Researcher: The target is a bacterial JAB domain-containing protein: MSLTPRAILSNQNVRSALQQAWTDSNPGVTGGHEEGGFIVKDDDDKLSVVRWPKGSKDSIQVPPHAGCKIDGLEIVTSFHTHPNTGSDYLQEPGETDKRAVRDDPDLKGSEYVGEFVVSQEIIFLISPAGQAREMDDTQTVFTE

The starting minibinder is: NYSDTEVTIRLKKVKVPVPPIEALKEYVRKNLKKIGAEGVKSVDVDLIGDRVEVLVSYDDGGHFPLRDQKNPKDIDAAIDSAMESYAELLRRNQ

Modelled complex:
Amino acid sequence: MSLTPRAILSNQNVRSALQQAWTDSNPGVTGGHEEGGFIVKDDDDKLSVVRWPKGSKDSIQVPPHAGCKIDGLEIVTSFHTHPNTGSDYLQEPGETDKRAVRDDPDLKGSEYVGEFVVSQEIIFLISPAGQAREMDDTQTVFTE
Amino acid sequence: NYSDTEVTIRLKKVKVPVPPIEALKEYVRKNLKKIGAEGVKSVDVDLIGDRVEVLVSYDDGGHFPLRDQKNPKDIDAAIDSAMESYAELLRRNQ
Repeated sequence: MSLTPRAILSNQNVRSALQQAWTDSNPGVTGGHEEGGFIVKDDDDKLSVVRWPKGSKDSIQVPPHAGCKIDGLEIVTSFHTHPNTGSDYLQEPGETDKRAVRDDPDLKGSEYVGEFVVSQEIIFLISPAGQAREMDDTQTVFTE
Repeated sequence: NYSDTEVTIRLKKVKVPVPPIEALKEYVRKNLKKIGAEGVKSVDVDLIGDRVEVLVSYDDGGHFPLRDQKNPKDIDAAIDSAMESYAELLRRNQ
């Protein structure tokens, strides 16, 4: 059975990884940069993180991940941060974020549940179909 | 010369003057050449109200979603800002 987005977001390794990526982003009004990565599952169903190269103020490169795998491990989730809160910065997933998930032939693995977008107030989920929704308050995820 | 790079321009409720589409495509290609971007399969540019979003897709399957921000002075400035962000990442990853 595939893990649900809620189960993945409740996993402590995942929460720690999201919080670390947020801290690494230098969040604030401006001056931050996007961070991201893949959450992967090993043969023992343990979740861990493979980080992407550091992004810019409003962009991040997603490395090649053929077959919905990275480093031989199955990708169950991806994530990135929107760390800048100034009026010129989008908090929710952008159209290119949604399209990047929906149209990626290498994110069609049966275990892949979508991409979390971490913002100051809300963690969003982009489903594999490219539809975004709010998952939880960021502070709740980081403190519980 | 990046004349073969597929560039797609999409418009949704655009609030700023839009140059001829072919001129925008050539401007994107010129920027790719200026920054020495290699392995680019396609570039999608979404003009959405008062913002620009760009998605660069590579031959090797990687991709690069980029969201340039609200209220561009004009479309060319928004593309310049997006390409500068992209160029910065290319420099860091070399």

Modeller: All structures and effects on binding here are computed predictions, not measurements.

Researcher: The first mutant combines Q69L and L89S. Binder loop residue Gln69 grazes target Asp58, while Leu89, in helix 2, rests against target Gly55, Ser56 and Ser59. What happens?

Modeller: Computed binding goes down, so the starting design remains our template. The mutant cannot be placed reliably on the target. Serine may give up useful nonpolar contact, but neither change can be blamed separately.

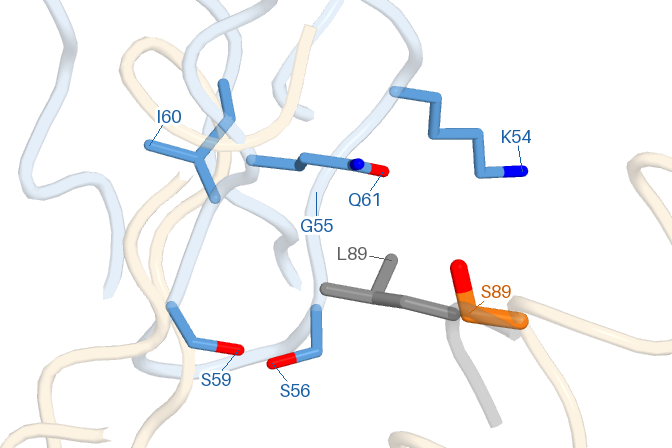
L89S overlaid on the template's pose near target Gly55, Ser56 and Ser59, with the old side chain gray, the new one orange and target residues blue. These views use one predicted model apiece and draw its polar contacts as dashes; the text goes by what most predictions agree on, which may be fewer bonds.

Researcher: What about V45L? Binder Val45, in strand 2, has no consistent contact with the target.

Modeller: Computed binding is about the same, and the template stays. Leucine also makes no lasting contact, which probably explains the tolerance, although helix 2 loses contacts with target Ser59 and the Lys54 backbone.

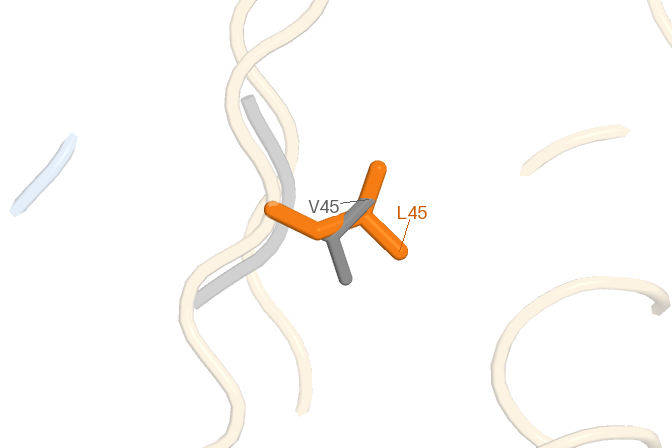
V45L, with no target residue near enough to draw.

Researcher: Next come Q69M and S85H. Binder Gln69 only brushes target Asp58, and Ser85, in helix 2, brushes target Lys57.

Modeller: The pair is computed to be roughly neutral and is not kept. Met69 meets target Asp88, while His85 lies against target Lys57 and hydrogen-bonds to Asp58. Contacts lost by binder Leu89 and Arg92 may offset these gains.

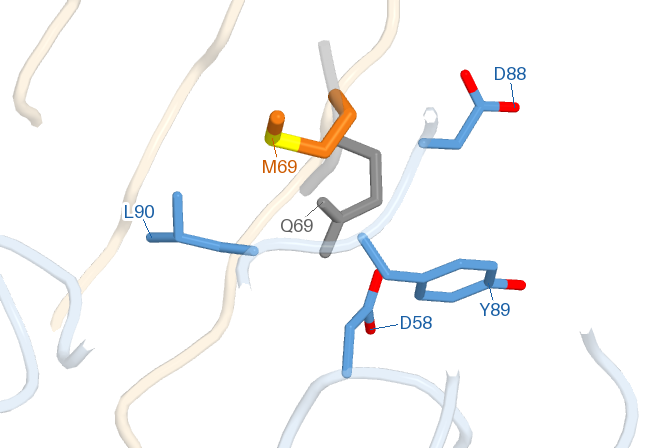
Q69M with target Asp58, Asp88, Tyr89 and Leu90.

Researcher: And L55M with R92W? Binder Leu55, in strand 3, sits against target Thr96, Arg99 and Ala100. Arg92, in helix 2, lies along target Lys54 and hydrogen-bonds to its backbone and that of Gly55.

Modeller: Together they are computed to be unfavorable, with no dependable placement. Methionine is more flexible than leucine, and tryptophan cannot reproduce arginine's hydrogen bonding, so either could be responsible.

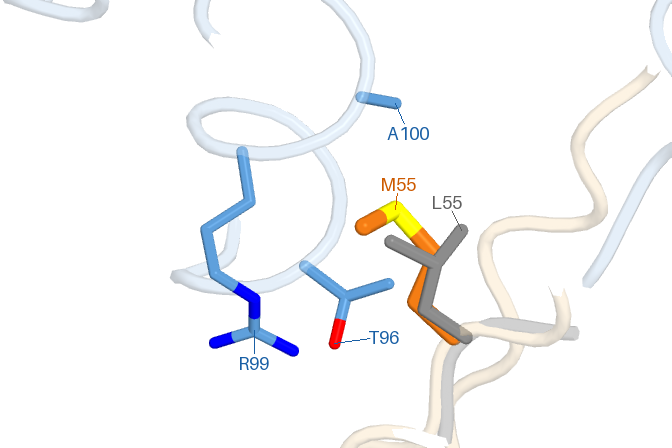
L55M with target Thr96, Arg99 and Ala100.

Researcher: How about R10H with Q69R? Binder Arg10, in strand 1, touches target Arg99, bringing positive charges together. Gln69 again just grazes target Asp58.

Modeller: Computed binding goes up sharply, and this becomes the template. His10 touches and hydrogen-bonds to target Arg99. Arg69 reaches across target Asp88, Tyr89 and Leu90, hydrogen-bonding to the Asp88 backbone. Relieved repulsion and a better anchored loop may both contribute.

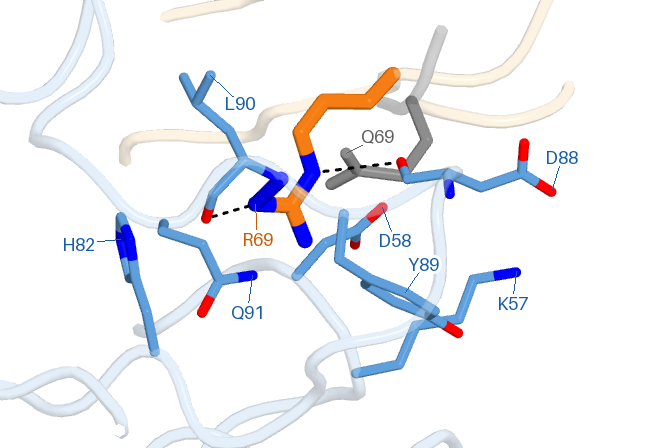
Q69R with target Asp58, Asp88, Tyr89 and Leu90.

Researcher: Now R67N. Binder loop residue Arg67 forms salt bridges with target Glu34 and Asp97, and hydrogen-bonds to His82 and the Asp58 backbone.

Modeller: That change is computed to be unfavorable. Asn67 keeps the backbone pairing with target Asp58, touches Leu90 and hydrogen-bonds to Thr96, but the salt bridges disappear. A short, neutral side chain may suit these acidic surroundings less well.

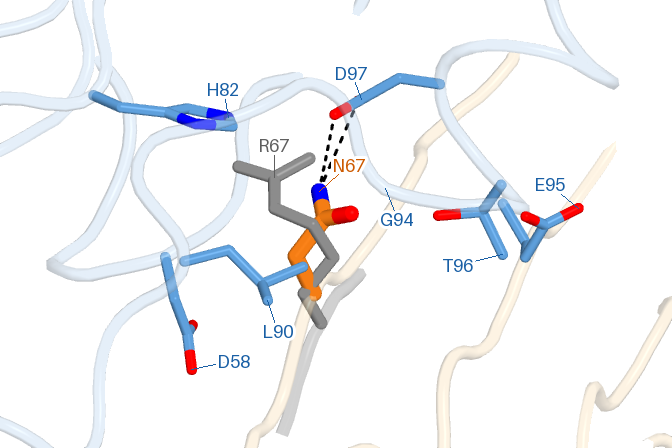
R67N with target Asp58, His82, Leu90, Thr96 and Asp97.

Researcher: What do L55I and K70E do? Binder Leu55 contacts target Thr96, Arg99 and Ala100, and loop residue Lys70 lies near the similarly charged target Lys57.

Modeller: Computed binding goes down steeply, and no trustworthy arrangement emerges. Isoleucine branches nearer the backbone and may fit the target helix poorly, or the charge reversal may disturb the binder loop. Their effects cannot be separated.

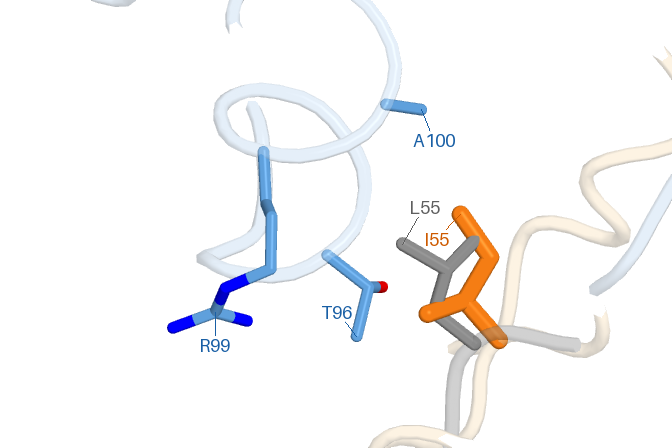
L55I with target Thr96, Arg99 and Ala100.

Researcher: Then E53Y, in strand 3. Binder Glu53 nestles against target Gly94, Glu95 and Thr96, hydrogen-bonding to the backbone of the latter two and to the Thr96 side chain.

Modeller: It is computed to be strongly unfavorable. Tyrosine still touches target Glu95 and Thr96 but makes none of those hydrogen bonds. The carboxylate probably caps exposed backbone NH groups at the start of the target helix, which an aromatic ring cannot do.

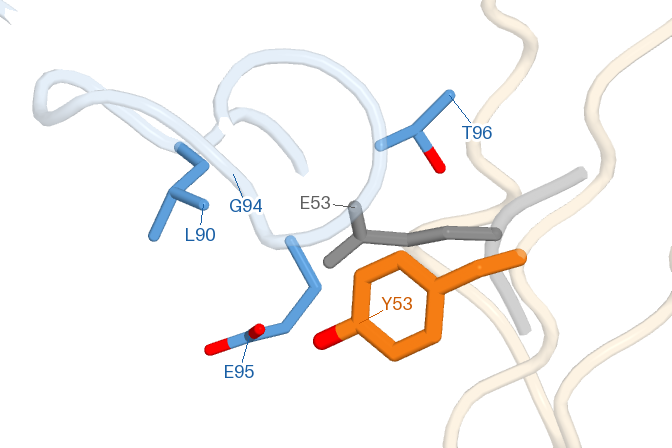
E53Y with target Leu90, Gly94, Glu95 and Thr96.

Researcher: What about R69L? Binder Arg69 spans target Asp88, Tyr89 and Leu90 and bonds to the Asp88 backbone.

Modeller: Computed binding goes down a long way, leaving the binder's position uncertain. This single change shows that arginine matters here relative to leucine, probably for its reach and hydrogen-bonding tip.

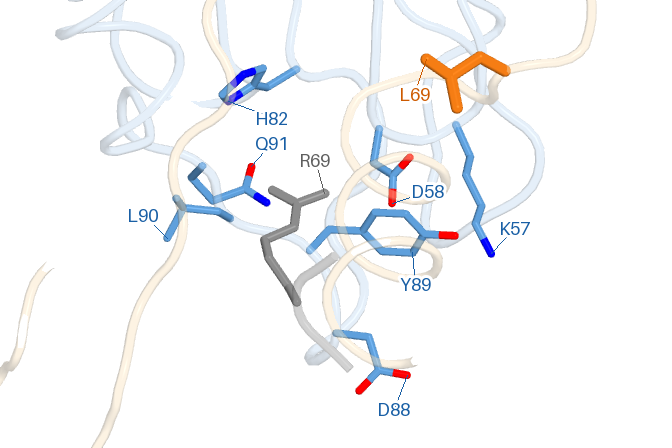
R69L overlaid on the template's pose near target Asp58, Asp88, Tyr89 and Leu90.

Researcher: And R92Y? Binder Arg92 hydrogen-bonds to the backbone of target Lys54 and Gly55, despite the lysine's positive charge.

Modeller: The change is computed to be unfavorable. Tyr92 finds no stable partner, and binder Leu89 and Asn93 lose contacts too. Arginine's bonds seem to hold helix 2 against the target, outweighing any repulsion.

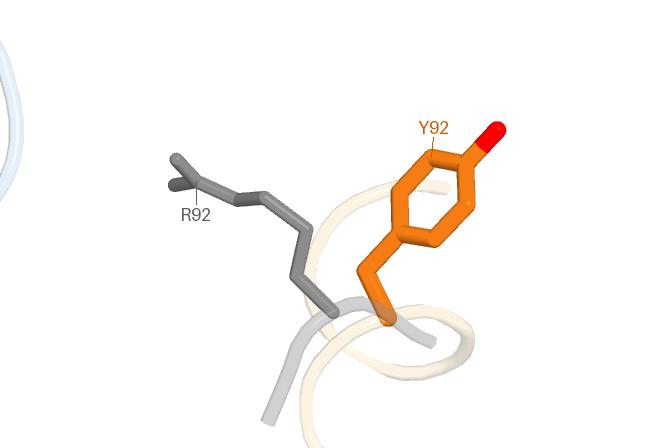
R92Y with the old binder overlaid on the new pose and no target residue near enough to draw.

Researcher: Next is P65R. Binder Pro65, in strand 4, leans on target Thr96.

Modeller: Computed binding goes up greatly, making this the template. Arg65 forms salt bridges with target Asp97 and Glu115, touches Thr96 and Ala100, and pairs its backbone with Ile60. Proline lacks a backbone NH, so the gain plausibly reflects both better strand pairing and complementary charge.

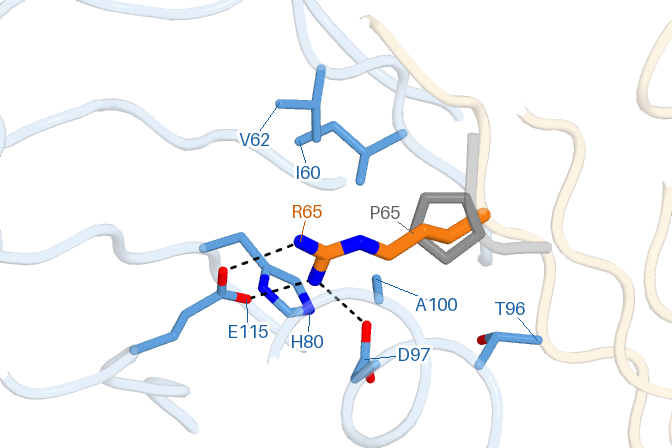
P65R with target Ile60, Thr96, Asp97, Ala100 and Glu115.

Researcher: How do E53H and R69Y fare? Binder Glu53 hydrogen-bonds to the target backbone at Glu95 and Thr96, and Arg69 does so at Asp88.

Modeller: With both, computed binding goes down. His53 merely touches target Thr96, and Tyr69 touches target Leu90. The missing hydrogen bonds are a likely cause, consistent with the earlier single changes at these positions.

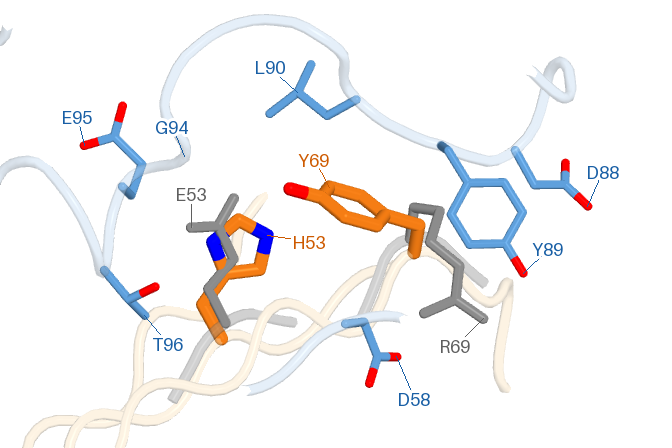
E53H and R69Y with target Asp88, Leu90, Glu95 and Thr96.

Researcher: What about E6K? Binder Glu6, in strand 1, makes no persistent contact with the target.

Modeller: It is computed to be favorable and joins the template. Lys6 has no regular partner either. Elsewhere, binder Arg65 and Leu89 gain contact with target Ile60, and Asn93 with target Pro53, while binder Leu66 leaves target Ser59. A longer-range charge effect is possible, but the contacts offer no direct explanation.

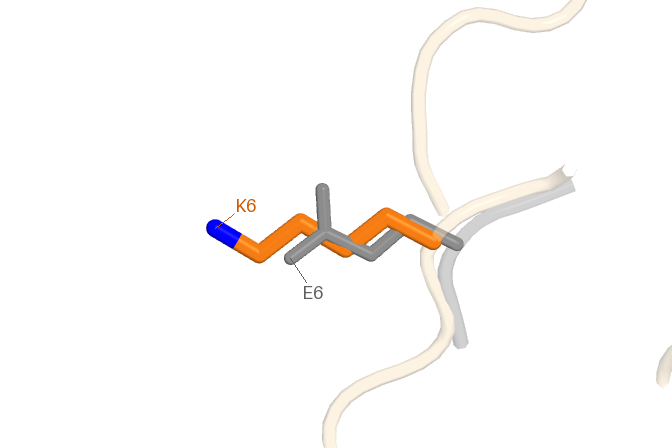
E6K, with no target residue near enough to draw.

Researcher: R67N comes up on this template too. Here binder Arg67 hydrogen-bonds only through its backbone, to target Asp58 and Ser59.

Modeller: Computed binding goes down again. Asn67 keeps the pairing with target Asp58, touches Leu90 and bonds to Thr96. Lost salt bridges cannot explain it this time. Binder Glu53 loses its bond to the Thr96 side chain, perhaps through competition, and binder Asp60 loses its backbone pairing.

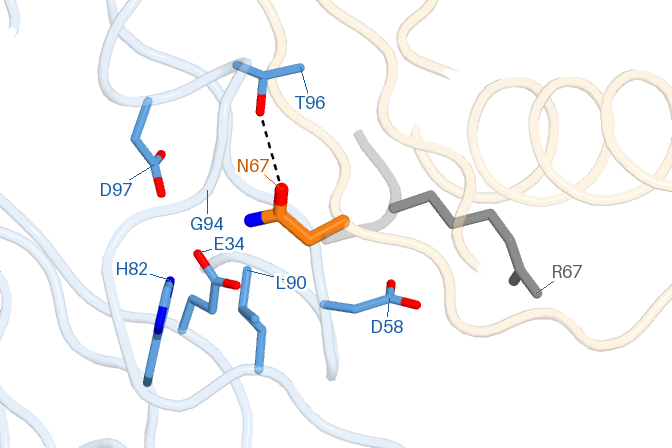
R67N with target Glu34, Asp58, Leu90, Thr96 and Asp97.

Researcher: And D60K? Binder loop residue Asp60 rests on target Pro64 and pairs its backbone with target His65 and Ala66.

Modeller: This is computed to be unfavorable. Lys60 only skims target Pro64, and neighboring binder Gly61 loses its hydrogen bonds to target His65 and Asp106. Since the lost bonds involve the binder's backbone, aspartate may help by supporting the loop's shape.

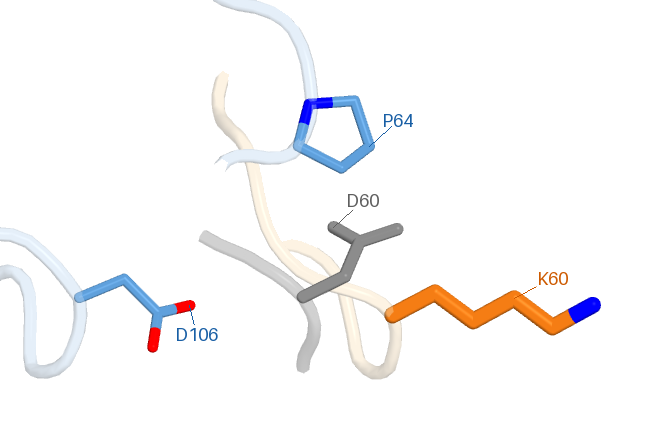
D60K with target Pro64 and Asp106.

Researcher: What about R29L with R67N? Binder Arg29, in helix 1, has no settled target contact, and Arg67 bonds through its backbone to target Asp58 and Ser59.

Modeller: Computed binding goes down. Leu29 stays out of the interface, while Asn67 keeps the pairing with target Asp58 and bonds to Thr96 and Asp97. Binder Glu53 again loses a bond to Thr96. R67N alone is unfavorable, so it probably suffices to explain this.

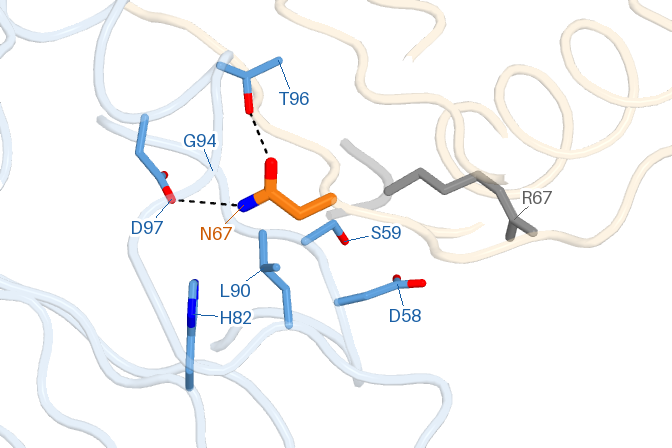
R67N with target Asp58, Ser59, Thr96 and Asp97.

Researcher: And H10Y? Binder His10 touches and hydrogen-bonds to target Arg99.

Modeller: Tyrosine is computed to be unfavorable. It still touches Arg99, but without the hydrogen bond, and a new salt bridge from binder Asp44 to Arg99 apparently does not compensate. Histidine's smaller ring probably positions an acceptor better.

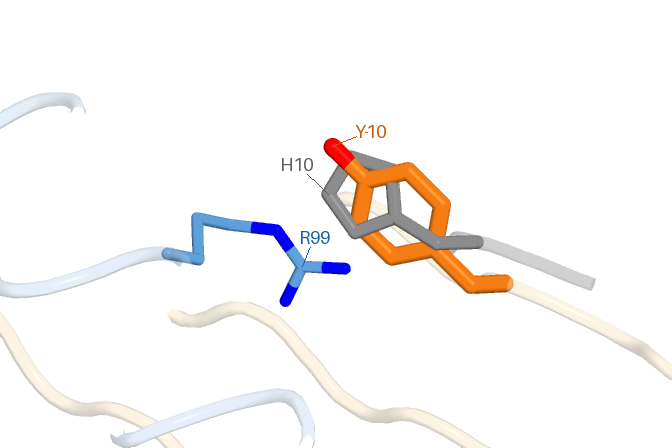
H10Y with target Arg99.

Researcher: Which design comes out best overall?

Modeller: The one carrying E6K, R10H, P65R and Q69R, with computed binding far above the start and a confidently predicted interface: NYSDTKVTIHLKKVKVPVPPIEALKEYVRKNLKKIGAEGVKSVDVDLIGDRVEVLVSYDDGGHFRLRDRKNPKDIDAAIDSAMESYAELLRRNQ

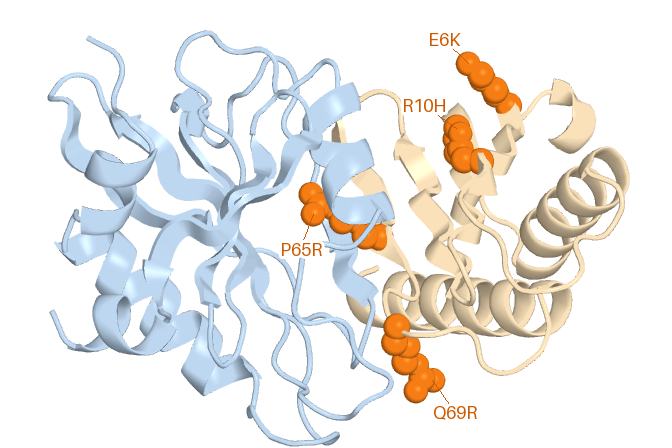
The final complex, with the target pale blue, the binder pale orange and side chains that differ from the start as orange spheres.

Researcher: What does this target want from a binder?

Modeller: The predictions favor backbone pairing from binder Asp60, His63, Arg65 and Arg67 along the target stretch from Asp58 to Ala66. Arginine suits binder position 65, facing target Asp97 and Glu115, and position 69, which in the final design touches target Asp88 and Tyr89 and forms a salt bridge with Asp58.

Against the target helix, they favor a carboxylate at binder position 53 and a compact hydrogen-bonding histidine at 10. Binder Arg92 appears to secure the target loop at Lys54, and Lys6 helps for unclear reasons. Leucines at 55 and 89 supply nonpolar contact and seem worth keeping, though the evidence comes only from paired changes.

The predictions disfavor tyrosine at binder positions 10, 53 and 92, leucine at 69, asparagine at 67 and lysine at 60. Above all, they argue against trading a well-placed hydrogen bond for bulk or nonpolar surface.